The target is a HotDog ACOT-type domain-containing protein.

Target sequence: MNFHTRKWVKPEDLNPNGTLFGGSLLRWIDEEAAIYAICQLDNQRVVTKFMSEINFVSSARQGDIIELGMIATHFGNTSITLRCEVRNKITRKSILTVEKMVFVNLDENGEPAPHGQTKICYADEAFARNRGNRPPVAQPPVGDTDAGARAEADTMH

Starting binder sequence: DLDDEEPEDAATLRIALGPEAFEKFKEGPDSAEFIAEVRRLLEKNAAANPNLKLLPNPFPDGSALGNQDAFMFEYNGVIYILQLLRKKQ

Predicted starting complex, target first:
């Protein structure tokens, strides 16, 4: 899960009860998921099609700093499926999860089109060695088995 | 395709929309007439099925990518959002 996005909960983000309005949060999730999908598919022509299993776990309040995490879980022929988690950045307490968010890759005519992607693209993969580990989901096997084994041996830079 | 990847979700969507509208939903982009039909079907099916509840639109000013209408519903305690891309013409 990549928590690349932070939001500071502001007064205008609150419902009348003084907690983060679910509509504002879902909008932020849709935005960040779309950006993630665009980057993974290398195509700006994507649309959200479907979100399922939206779980409101806890509330956020004014002044909370939250972080939104996204990860691709499946690459279809014309689609990508993501999982999202929203948590308090300081306490790590979960706020909301979306188990499935499906985005569709479109051609220039707005029709579903194959995207050709089969693995997660990590923009900061070069910095992973400074943290000592890379996420296990980060690198599905490519068609050359020797490259994977050598990459593990060579990552001490 | 939703059917191949998420069979449980496809079954729920077929209940919420009916099988014909569900197949058309998968194909997008959608006409204004189809988007209106989706609204009517969700309202009708929610009235007829106590396990299906239509919830307020989560994106009243439009989705982040624009040109999409959203419908939020709950089926057997699980919350779903559908987003339909409007055709320009």
């Amino acid at each position: 899960m990549n928590f690349h996005t932070r939001k500071w909960v502001k007064p205008e983000d609150l419902n009348p009860n003084g907690t983060l309005f679910g509509g504002s949060l879902l909008r932020w999730i849709d935005e960040e998921a779309a950006i993630y999908a665009i980057c993974q598919l290398d195509n700006q022509r994507v649309v959200t099609k479907f979100m399922s299993e939206i779980n409101f776990v806890s509330s956020a309040r004014q002044g909370d700093i939250i972080e939104l995490g996204m990860i691709a879980t499946h690459f279809g022929n014309t689609s990508i499926t993501l999982r999202c988690e929203v948590r308090n950045k300081i306490t790590r307490k979960s706020i909301l999860t979306v188990e499935k968010m499906v985005f569709v890759n479109l051609d220039e005519n707005g029709e579903p089109a194959p995207h050709g992607q089969t693995k997660i693209c990590y923009a900061d993969e070069a910095f992973a060695r400074n943290r000592g580990n890379r996420p296990p989901v980060a690198q599905p096997p490519v068609g050359d088995t020797d490259a994977g084994a050598r990459a593990e041996a060579d990552t001490m830079h | 395709d939703l059917d191949d990847e998420e069979p449980e979700d496809a079954a729920t969507l077929r209940i919420a929309l009916g099988p014909e509208a569900f197949e058309k939903f998968k194909e997008g982009p959608d006409s204004a007439e189809f988007i209106a039909e989706v609204r009517r079907l969700l309202e009708k099916n929610a009235a007829a099925n106590p396990n299906l509840k239509l919830l307020p639109n989560p994106f009243p000013d439009g989705s982040a990518l624009g040109n999409q209408d959203a419908f939020m519903f709950e089926y057997n305690g699980v919350i779903y959002i559908l987003q339909l891309l409007r055709k320009k013409q």

All structures and binding effects described here are computed predictions that await experimental testing.

## Round 1: D9T+F59E+I81V

In the starting binder, Asp9 contacts target Phe50, Ser52 and Lys100, Phe59 rests against target Leu26, Arg27 and Asp30, and Ile81 meets target Leu26, Met51 and Ile54. With D9T+F59E+I81V, predicted binding goes down, so the start remains the working design. The binder shifts, Thr9 keeps only Phe50, Glu59 has no stable partner, and Val81 keeps only Met51. Any of these losses could be responsible.

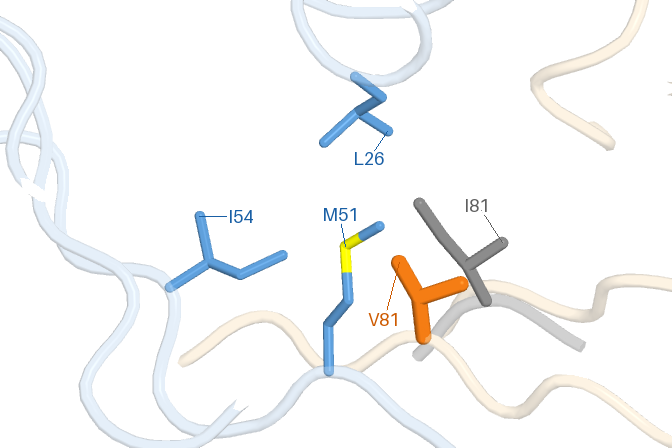
I81V beside target Leu26, Met51 and Ile54, with the old side chain gray, the new one orange and target residues blue. Only one of the repeated predictions is pictured each time, with dashes for its possible hydrogen bonds; the discussion ignores those that don't recur across predictions.

## Round 2: F25D+V78N

Binder Phe25, in the second helix, lies against target Lys49, while Val78, in the third strand, touches target Glu53. For F25D+V78N, the model expects binding to fall sharply. The variant cannot be placed reliably on the target, so no contacts are available to explain the drop.

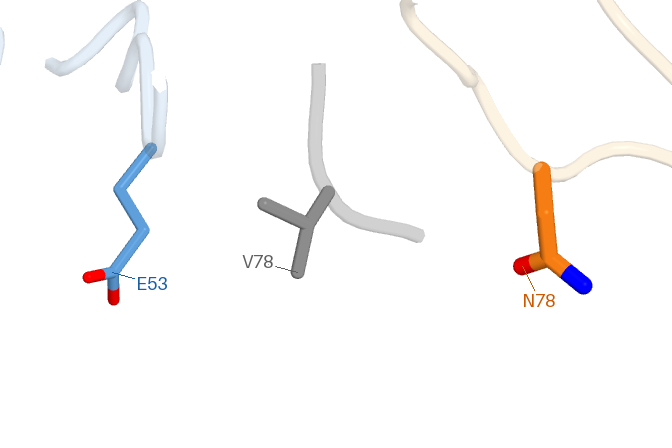
V78N near target Glu53, with the variant laid onto the earlier design's pose.

## Round 3: Q68L+I79N+L82Y

Binder Gln68 touches target Val47 and hydrogen-bonds to the Thr48 backbone, Ile79 covers target Ile54 and Phe56, and Leu82 meets target Phe50. Relative to the working design, Q68L+I79N+L82Y is predicted to disfavor complex formation. In a shifted pose, Tyr82 retains Phe50, but Leu68 disengages and Asn79 keeps only its backbone pairing. The lost hydrogen bond and nonpolar packing may both contribute.

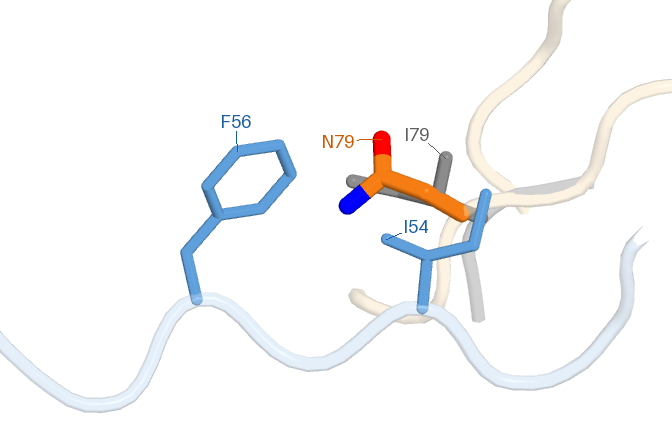
I79N beside target Ile54 and Phe56.

## Round 4: E5T+I79L+L82W

Binder Glu5 has no stable partner, whereas Ile79 meets target Ile54 and Phe56, and Leu82 target Phe50. With E5T+I79L+L82W, computed binding stays put, and the mutations are not kept. Leu79 preserves isoleucine's contacts and Trp82 adds target Lys49, but the binder shifts and loses hydrogen bonds elsewhere, perhaps cancelling any gain.

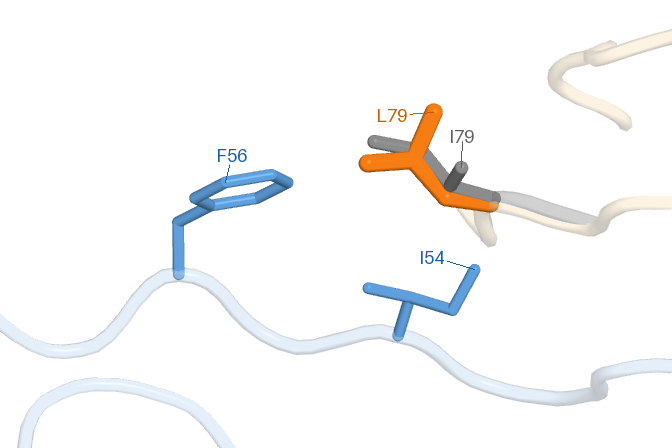
I79L beside target Ile54 and Phe56.

## Round 5: F25W

Binder Phe25 holds target Lys49 through packing and a backbone hydrogen bond. For F25W, the model expects binding to rise, and this variant becomes the working design. Trp25 keeps both interactions and also reaches target Phe50, probably because its larger ring system can span both side chains.

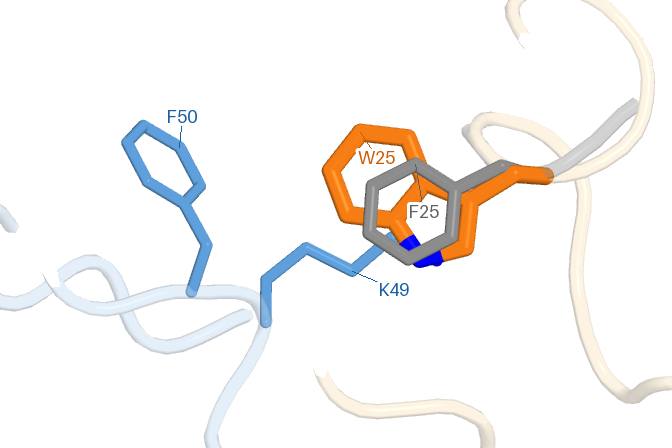
F25W beside target Lys49 and Phe50, with the old binder laid onto the new pose.

## Round 6: E6D+Y80K+Q83F

Binder Glu6 forms a salt bridge with target Lys100, Tyr80 touches target Ser52, and Gln83 meets target Thr48 while pairing with the Lys49 backbone. E6D+Y80K+Q83F is predicted to favor complex formation, and all three mutations are carried forward. Asp6 only grazes Lys100, Lys80 touches target Phe50 and hydrogen-bonds to Ser52, and Phe83 adds packing against target Lys49 and Met51. An aromatic ring plausibly suits methionine and the lysine's aliphatic stem, although its contribution is not isolated.

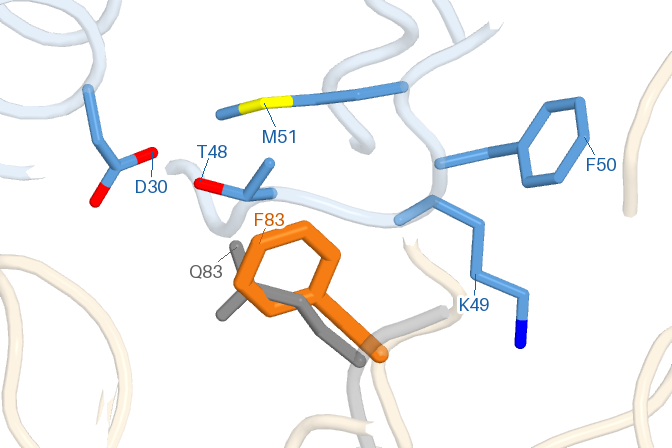
Q83F among target Asp30, Thr48, Lys49, Phe50 and Met51.

## Round 7: M72R+F83A

Binder Met72, in the second strand, contacts target Leu26 and Phe56, and Phe83 covers target Thr48, Lys49 and Met51. With M72R+F83A, modelled binding goes down. Arg72 merely brushes Leu26, and Ala83 falls short of Met51. Both mutations remove hydrophobic packing, so either could explain the decline.

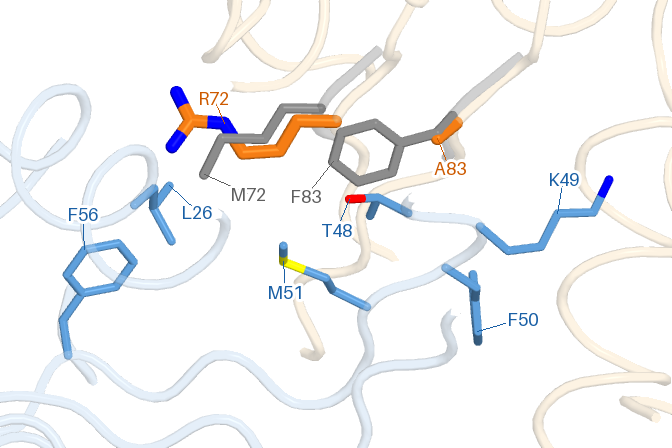
M72R+F83A near target Leu26, Thr48, Lys49, Met51 and Phe56.

## Round 8: L85V

Binder Leu85, in the third strand, leans on target Val47. For L85V, the model expects binding to hold, and leucine stays. Val85 still reaches Val47, suggesting that a smaller aliphatic side chain suffices.

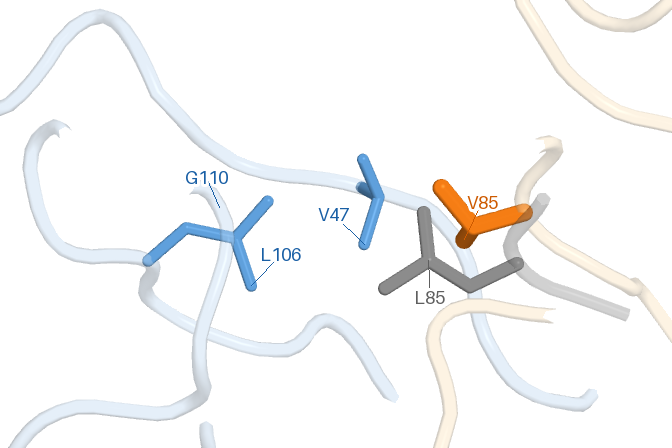
L85V near target Val47, Leu106 and Gly110.

## Round 9: K80S

Binder Lys80 touches target Phe50 and hydrogen-bonds to target Ser52. K80S seems, in the model, to leave complex formation unaffected, and is not adopted. Ser80 keeps only Phe50, so the lysine's hydrogen bond appears dispensable.

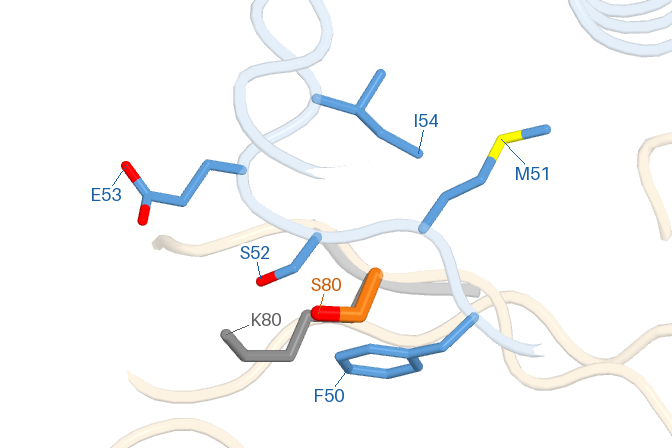
K80S alongside target residues Phe50 through Ile54.

## Round 10: I79W

Binder Ile79 pairs with the backbone of target Glu53 and Ile54, and its side chain covers Ile54 and Phe56. With I79W, predicted binding stays about level, and isoleucine is retained. Trp79 preserves the pairing but rests only on Phe56, which binder Met72 no longer touches. The extra bulk seems to redistribute packing without improving it.

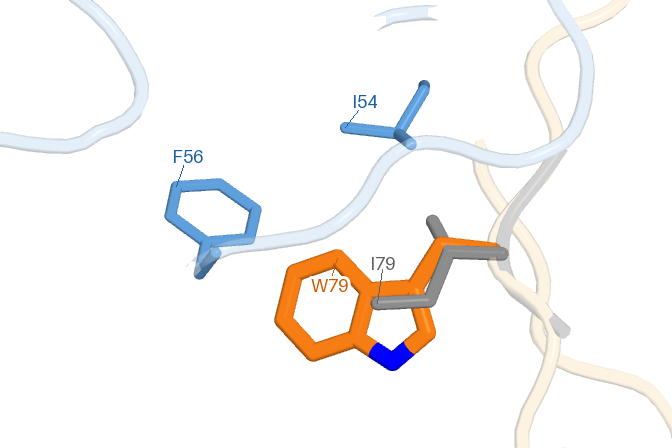
I79W beside target Ile54 and Phe56.

## Round 11: E5L+L85I

Binder Glu5, in the N-terminal loop, lacks a lasting contact, and Leu85 touches target Val47. For E5L+L85I, the model expects binding to rise, and both mutations join the working design. Leu5 reaches target Phe50, while Ile85 keeps Val47 and adds target Lys49. Broader nonpolar coverage is the likely benefit, though the two effects cannot be separated.

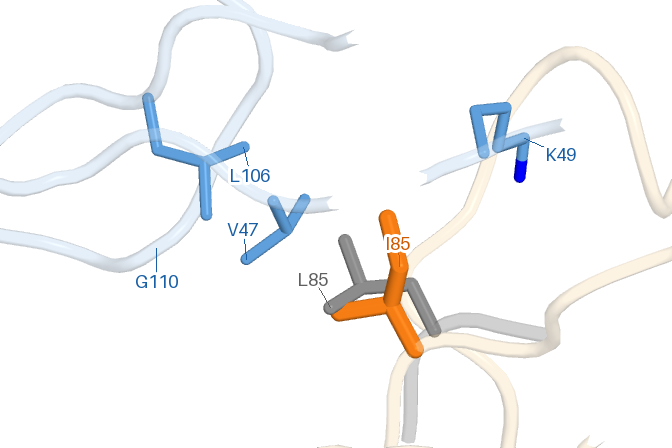
L85I near target Val47, Lys49, Leu106 and Gly110.

## Round 12: D9Y

Binder Asp9, in the first helix, engages the target through packing at Phe50, a hydrogen bond to Ser52 and a salt bridge with Lys100. D9Y is predicted to disfavor complex formation. Tyr9 touches the same residues and hydrogen-bonds to target Glu53, but loses both original polar interactions. A small carboxylate probably complements the serine and lysine better than a neutral ring does.

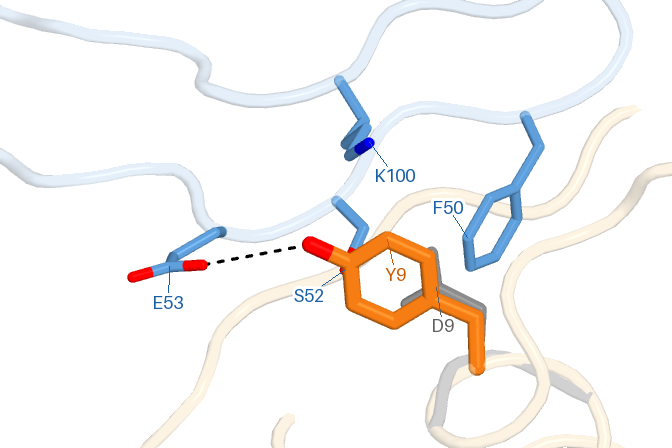
D9Y among target Phe50, Ser52, Glu53 and Lys100.

## Round 13: D6S

Binder Asp6 sits in a loop against target Lys100. With D6S, computed binding stays put, and aspartate remains. Ser6 hydrogen-bonds to the lysine, suggesting that this position does not require a negative charge.

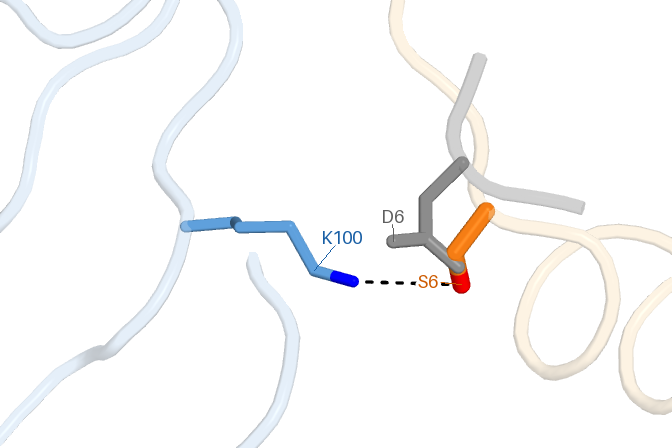
D6S beside target Lys100.

## Round 14: D30Y

The binder's own Asp30, a loop residue, lightly touches target Lys49. For D30Y, the model expects binding to fall. Tyr30 gains a hydrogen bond to Lys49, but binder Pro29 loses target Glu111 and binder Phe59 loses target Met51. These losses, or removal of a negative charge near the lysine, may outweigh the new bond.

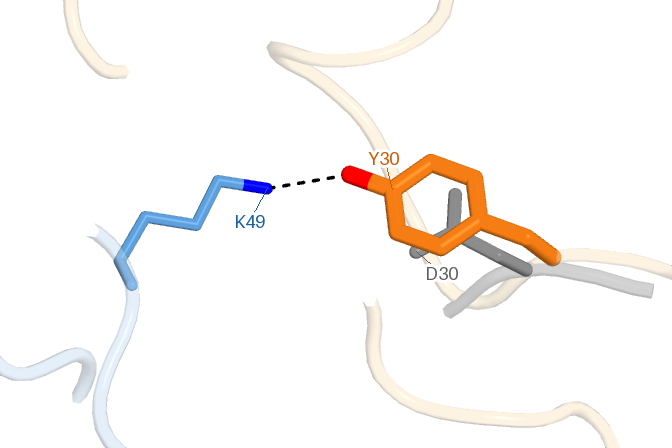
Binder mutation D30Y beside target Lys49.

## Round 15: D6N+K80L+F83I

Binder Asp6 touches target Lys100, Lys80 meets target Phe50 and Ser52, and Phe83 covers target Thr48, Lys49 and Met51. Relative to the working design, D6N+K80L+F83I is expected to disfavor complex formation. Asn6 keeps its contact, Leu80 lacks the hydrogen bond to Ser52, and Ile83 misses Met51. Since positions 6 and 80 each tolerate serine, loss of the aromatic ring is the likeliest cause, though it is not tested alone.

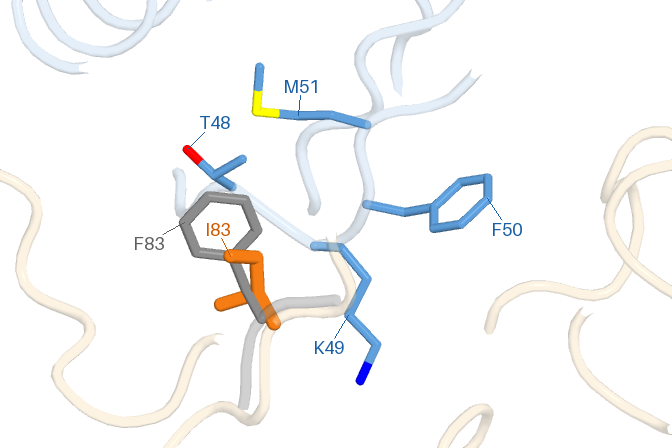
F83I beside target Thr48, Lys49, Phe50 and Met51.

## Round 16: W25F+S63A

Binder Trp25 spans target Lys49 and Phe50, while the loop residue Ser63 skims target Asp30 and Thr48. With W25F+S63A, predicted binding goes down. Phe25 loses Phe50, and Ala63 grazes only target Asp30. This mirrors round 5 and points to the smaller ring, although S63A may contribute.

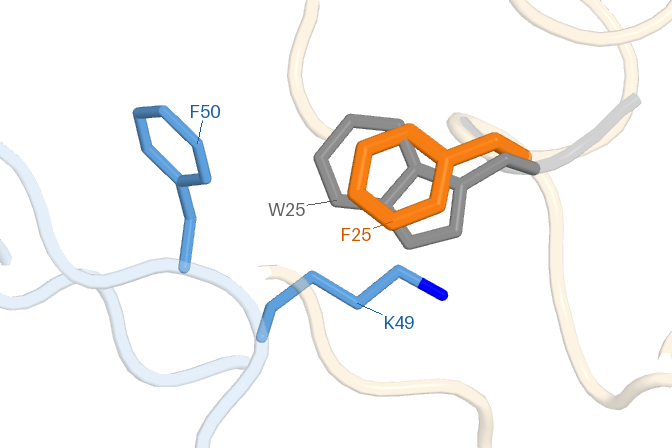
W25F beside target Lys49 and Phe50.

## Round 17: G28K+F59L

In the binder's loops, Gly28 brushes target Lys49, Glu111 and Pro112, and Phe59 lies against target Leu26, Arg27, Asp30 and Met51. For G28K+F59L, the model expects binding to fall. Lys28 only grazes Lys49, and Leu59 retains just Leu26 and Arg27. Leucine probably fills this site less completely, and placing one lysine near another may also cost.

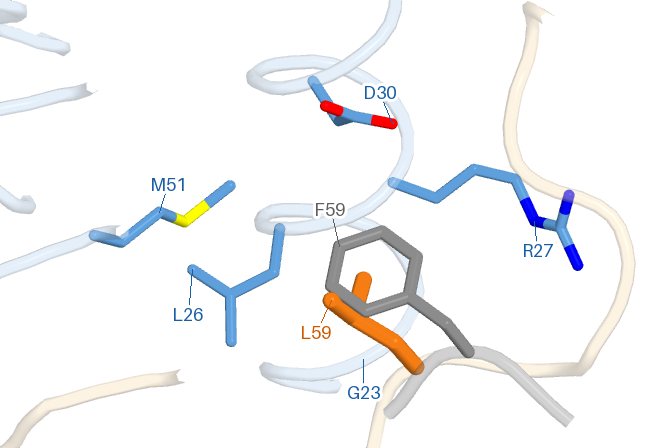
F59L among target Gly23, Leu26, Arg27, Asp30 and Met51.

## The resulting design

The best design is that of round 11, which carries E5L+E6D+F25W+Y80K+Q83F+L85I and is predicted to bind far better than the start.

Final binder sequence: DLDDLDPEDAATLRIALGPEAFEKWKEGPDSAEFIAEVRRLLEKNAAANPNLKLLPNPFPDGSALGNQDAFMFEYNGVIKILFLIRKKQ

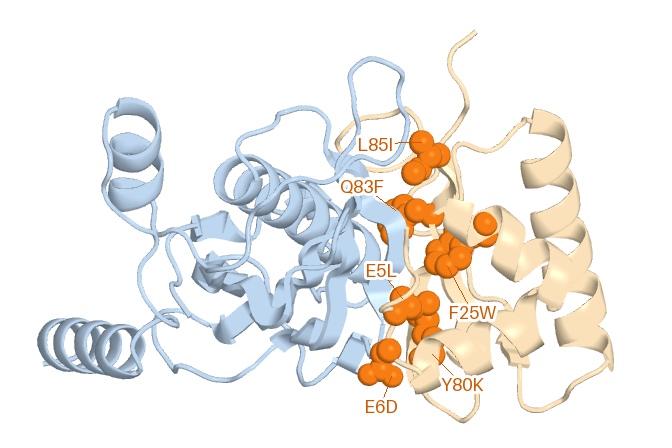
The final complex, with the target pale blue, the binder pale orange and side chains that differ from the start shown as orange spheres.

The predictions favor a binder whose third strand pairs, through positions 79, 81 and 83, with the target backbone at Lys49, Met51, Glu53 and Ile54. Along that binder strand, they favor a hydrophobic side chain at 79, probably isoleucine at 81 and phenylalanine at 83, and an aliphatic residue at 85. Elsewhere on the binder, the clearest preferences are tryptophan at 25, across target Lys49 and Phe50, and aspartate at 9, facing target Ser52 and Lys100. Binder Leu5, Phe59, Gln68 and Met72 also appear useful, though their support comes only from combined mutations.

Binder positions 6 and 80 are more permissive, each accepting serine. The predictions argue against tyrosine in place of binder Asp9 or Asp30 and, less directly, against shrinking the aromatic residues at 25, 59 and 83 or putting polar or charged side chains where the binder makes hydrophobic contacts.